The target is the transcription antitermination protein NusB from Pseudomonadota.

Target sequence: MAPKDKSLEKKSPEKKSFSRHARIRARRSAVQALYQWAMSDMPIQDVINEFVSERSELKKADTDYFKEILRGTAKEVENLDKQLAPLLDRAIDDLDPVEKAILHIGLYELTFHPELPYRVVLNEAVDLAKMFGAEQSHKYINGVLDKAAQKIRTAEMKRVS

Starting binder: DDDDDDDDDLLELIARIRRLDRHIIRYQYRKIRRQRSRRERRRAIRRFRRLLRRYLWIDVLTLVDDEDRRRRLRKFVDVMVRKIIRRLRRKFD

All structures and outcomes here are predicted by a model, with no binding measured.

The first mutant combines L52→A, D59→E and L61→A, and it underperforms in silico. Binder E59 keeps the aspartate's hydrogen bond to target Q32 and salt bridge to target R55, while A61 still meets target M131 and adds F132. Position 52 has no steady contact either way. The contacts don't explain the drop, and the start remains the best design so far.

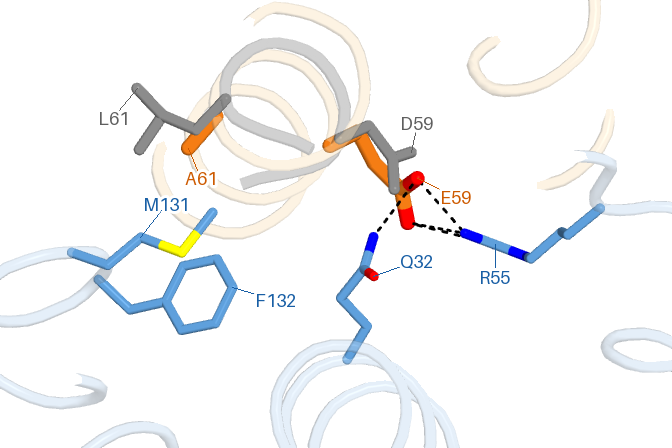
D59→E and L61→A near target Q32, R55, M131 and F132, with old side chains gray, new ones orange and target residues blue. Dashes in these pictures mark polar contacts in a single prediction; only those that persist from model to model count as bonds in the text.

With R54→H, in the binder's second helix, computed binding is about level. Histidine gives up the salt bridge to target D96 but keeps the contact with target V98 and the hydrogen bond to the F132 backbone. The positive charge seems dispensable, though the change is not adopted.

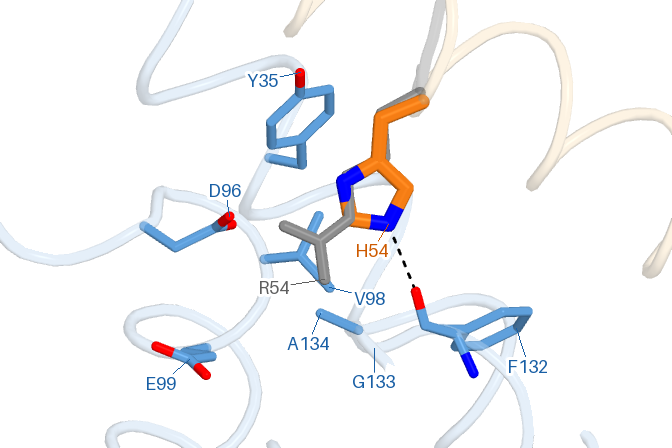
R54→H among target Y35, D96, V98, E99 and F132.

T62→V, further along that helix, improves the modelled interface. Threonine hydrogen-bonds to target Q32 and rests against Q32 and E57. The similarly sized valine loses the hydrogen bond, keeps both packing contacts and adds target F132. A methyl probably suits that aromatic neighbor better than a hydroxyl does. This becomes the best design so far.

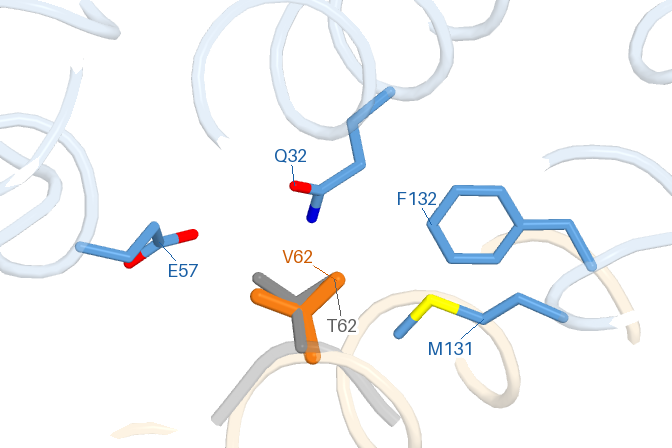
T62→V beside target Q32, E57, M131 and F132.

L52→A, now on its own, sends computed binding down. Both side chains only graze target M39, but binder R54 loses a salt bridge it makes with target E99 in the V62 design. Leucine may help hold the binder's helices in position. The change is dropped.

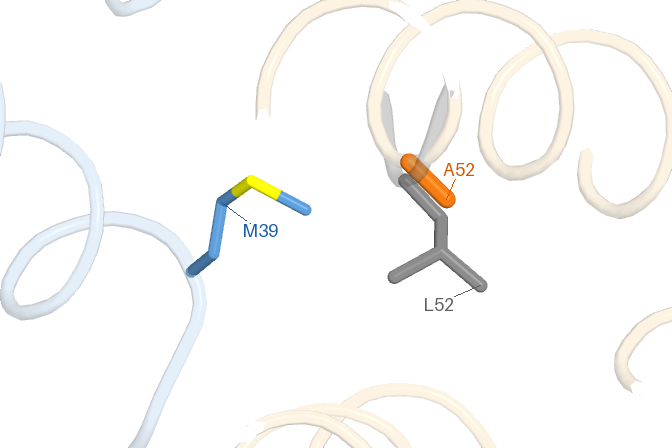
L52→A near target M39.

Combining R16→L, R19→S and L61→G underperforms badly, and the model cannot place the binder reliably. The two first-helix arginines had formed salt bridges, R16 with target E57 and R19 with target E50, while L61 lay against target M131 and F132. Losing those contacts could matter, as could putting a flexible glycine in a helix, but the effects can't be separated.

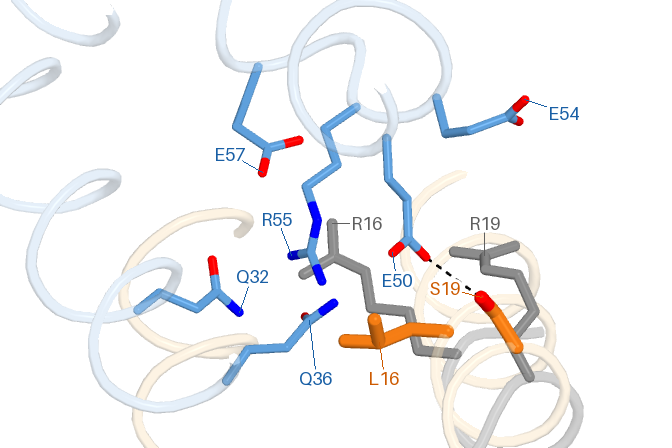
R16→L and R19→S near target E50, E54, R55 and E57.

With R16→L, F48→N and D59→E, the modelled interface deteriorates sharply. Binder L16 cannot pair with target E57 and only brushes target R55. N48 puts a polar group near target M39, and binder I24 loses its hold on that methionine. E59 preserves the aspartate's contacts, so the other two changes are the likelier culprits.

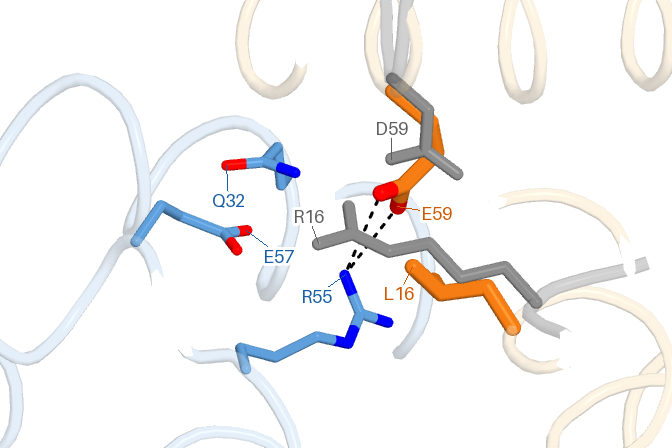
D59→E and R16→L with target Q32, R55 and E57.

Q28→Y, in the first helix, underperforms in silico. Tyrosine keeps the hydrogen bond to the backbone of target M39 and adds packing against that residue. New polar contacts form elsewhere, but binder H23 leaves target M42, binder Y27 leaves M39, and binder R30 loses its salt bridge to target D41. The bulky ring seems to shift the binder at its neighbors' expense, so Q28 stays.

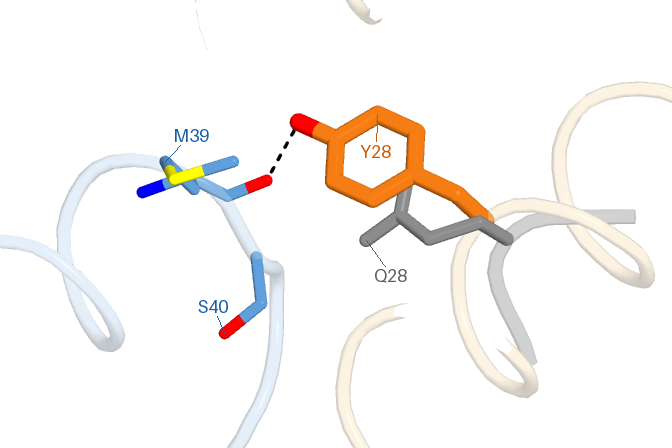
Q28→Y by target M39 and S40, with the old binder laid onto the new pose.

Computed binding falls steeply with F48→D. Neither residue touches the target steadily, and the only contact lost is between binder R54 and target E99. That hardly explains so large an effect. Phenylalanine may support the binder's own fold, a job for which a small, charged side chain is poorly suited.

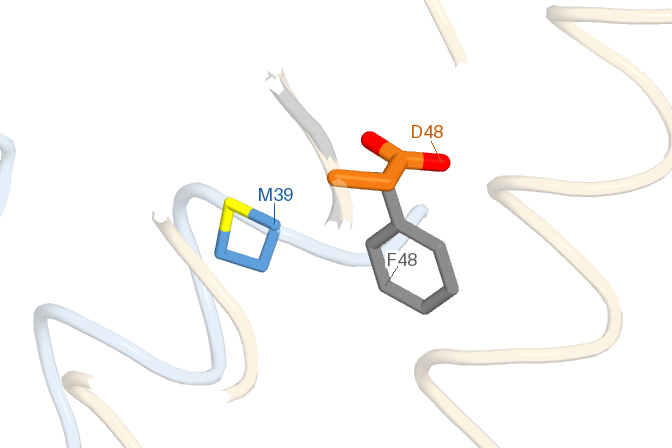
F48→D near target M39.

R30→D, F48→L and L52→Q together also make the modelled interface much worse. Binder position 30 loses its salt bridge and now shares the charge of its former partner, target D41. L48 just reaches target M39, and Q52 loses the leucine's light touch on it. Any of the three could contribute, and none is kept.

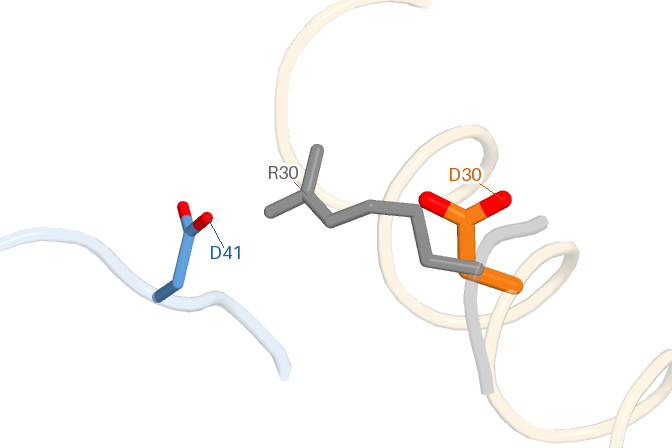
R30→D opposite target D41.

For Y27→Q, computed binding goes down. The binder's tyrosine spans target M39, S40 and D41, where a helix runs into a loop, whereas glutamine reaches only S40. A broad ring probably covers this stretch better than a slim polar chain can.

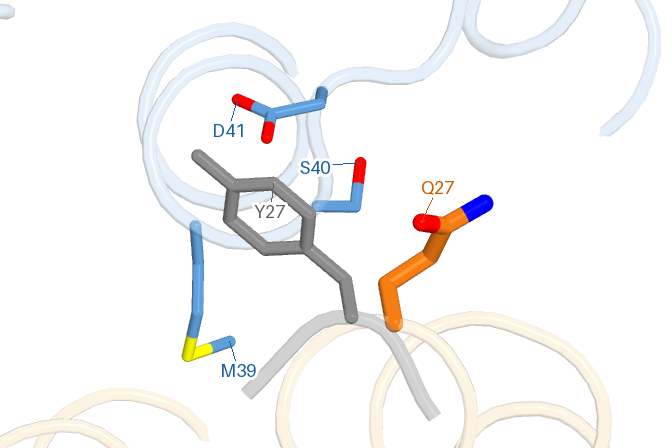
Y27→Q against target M39, S40 and D41.

The L51→V mutant underperforms. Binder position 51 keeps its backbone hydrogen bond to target Y35 and its packing with Y35 and M39, but no longer reaches target P97. The bridge from binder R54 to target E99 also goes. Valine is nonpolar like leucine, yet apparently too short here.

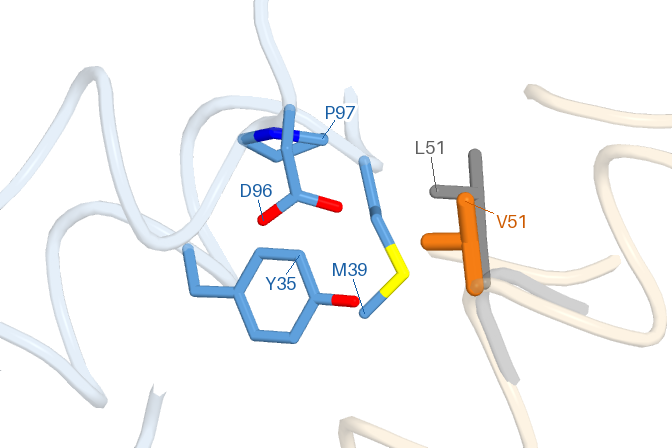
L51→V among target Y35, M39, D96 and P97.

Making I24→K, Y27→F and Q28→Y at once lowers computed binding. Binder K24 gains a salt bridge to target E50 and a contact with Q36, but leaves target M39. Binder F27 and L51 lose M39 too, and Y28 lies against it without the backbone hydrogen bond. The new ion pair does not appear to make up for the thinner coverage of this methionine.

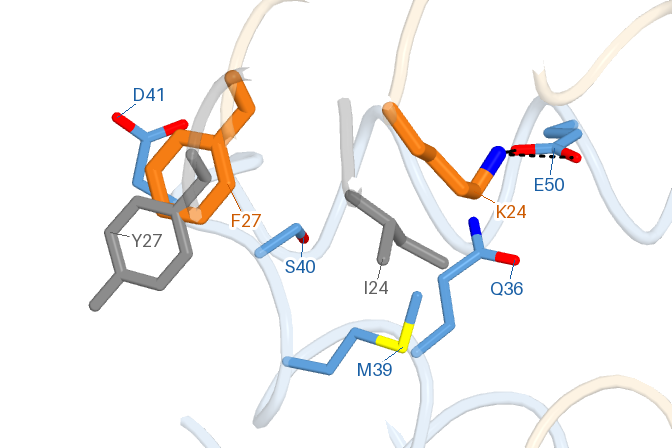
Y27→F and I24→K near target Q36, M39, S40, D41 and E50.

The mutant carrying D7→A, H23→N and R54→Q outperforms the V62 design in silico. Binder position 7 has no steady target contact, and N23 keeps target M42 while adding Q36. Q54 gives up the salt bridges to target D96 and E99 and the hydrogen bond to the F132 backbone. It stays on V98 and now hydrogen-bonds to and rests against target Y35.

No single change can take the credit, but the E99 bridge, lost in several weaker mutants, looks nonessential. All three changes join V62 in the best design so far.

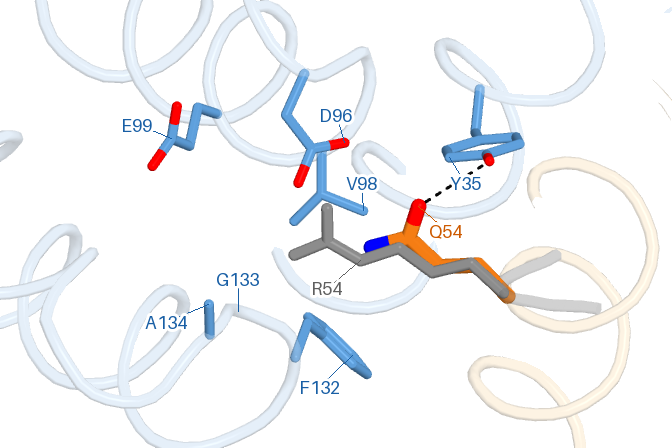
R54→Q among target Y35, D96, V98, E99 and F132.

N23→S, Q28→L and L61→P cause a severe deterioration, leaving no trustworthy model of the complex. Binder N23 had contacted target Q36 and M42, and leucine's side chain cannot make Q28's hydrogen bond to the target M39 backbone. Proline could also distort the second helix where it meets target M131 and F132, though its role isn't isolated.

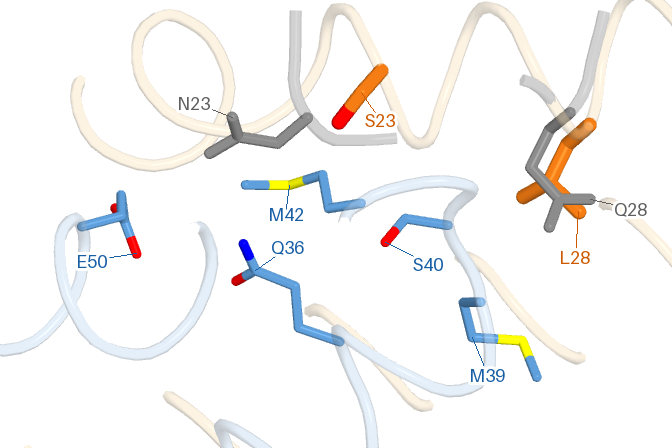
N23→S and Q28→L near target Q36, M39, S40 and M42.

R16→E alone drives computed binding far down. The binder's arginine pairs with target E57 despite sitting near the positive target R55. Glutamate loses that bridge and only skims target E54, while binder R19 loses its contacts with target E50 and E54. This mostly acidic patch appears to want a positive charge, which also fits both mutants containing L16.

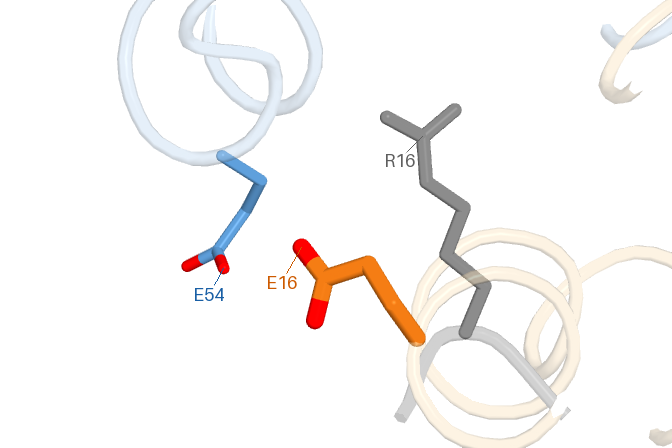
R16→E near target E54, with the old binder laid onto the new pose.

With E12→H, the modelled interface deteriorates. Binder E12 sits close to the like-charged target E57, and histidine makes no steady target contact. Removing that repulsion might be expected to help, so the contacts don't account for this result. E12 stays.

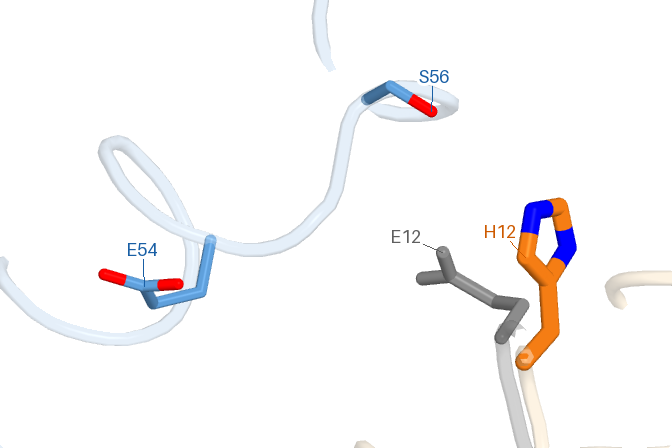
E12→H near target E54 and S56.

D8→A, Q54→H and I58→L leave computed binding essentially unchanged. Binder position 8 has no steady target contact, and H54 trades target Y35 for a hydrogen bond to the F132 backbone. L58 keeps the isoleucine's contacts with target Q32, Y35 and F132 and adds V98. The changes may be individually neutral or may cancel out, and they are not carried forward.

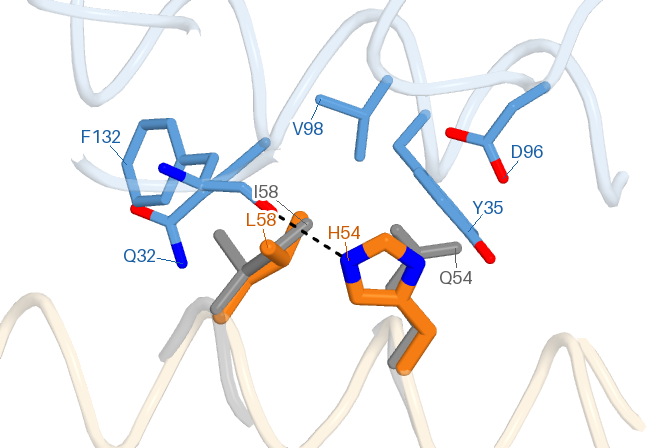
I58→L and Q54→H among target Q32, Y35, D96, V98 and F132.

The best design overall carries D7→A, H23→N, R54→Q and T62→V. It far outperforms the start in silico, and its interface is predicted with confidence.

Final binder: DDDDDDADDLLELIARIRRLDRNIIRYQYRKIRRQRSRRERRRAIRRFRRLLRQYLWIDVLVLVDDEDRRRRLRKFVDVMVRKIIRRLRRKFD

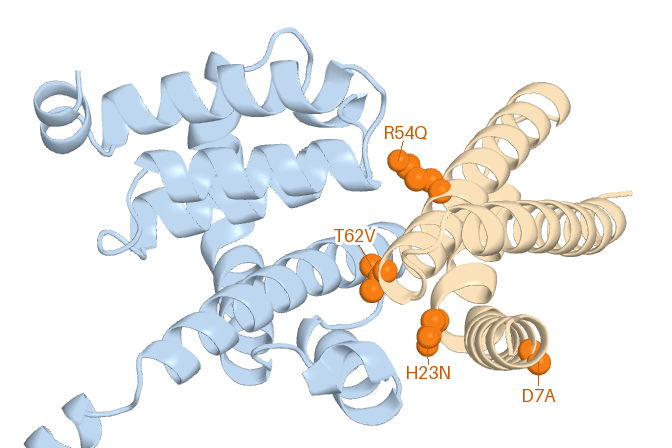
The final complex, with the target pale blue, the binder pale orange and side chains that differ from the start as orange spheres.

Against NusB, the predictions favor nonpolar coverage of target Y35, M39, P97, M131 and F132. On the binder, that means a ring at 27, a side chain with leucine's reach at 51 and valine over threonine at 62, supported by aliphatic residues at 24, 58 and 61. Binder F48 and L52 are worth keeping despite their limited target contact.

Among polar binder positions, the predictions favor arginine at 16 facing target E57, and glutamine at 28 for the target M39 backbone. The best design also pairs binder R19 with target E50 and E54, R30 with target D41, and D59 with target Q32 and R55, though none of these is tested alone. Binder position 54 needs no positive charge, and glutamine there, with asparagine at 23, belongs to the best combination.

Avoid an acid at binder position 16 or 48, histidine at 12, tyrosine at 28, and smaller side chains at 27, 51 or 52. Glycine and proline at 61 are suspect too, although each appears only alongside other changes.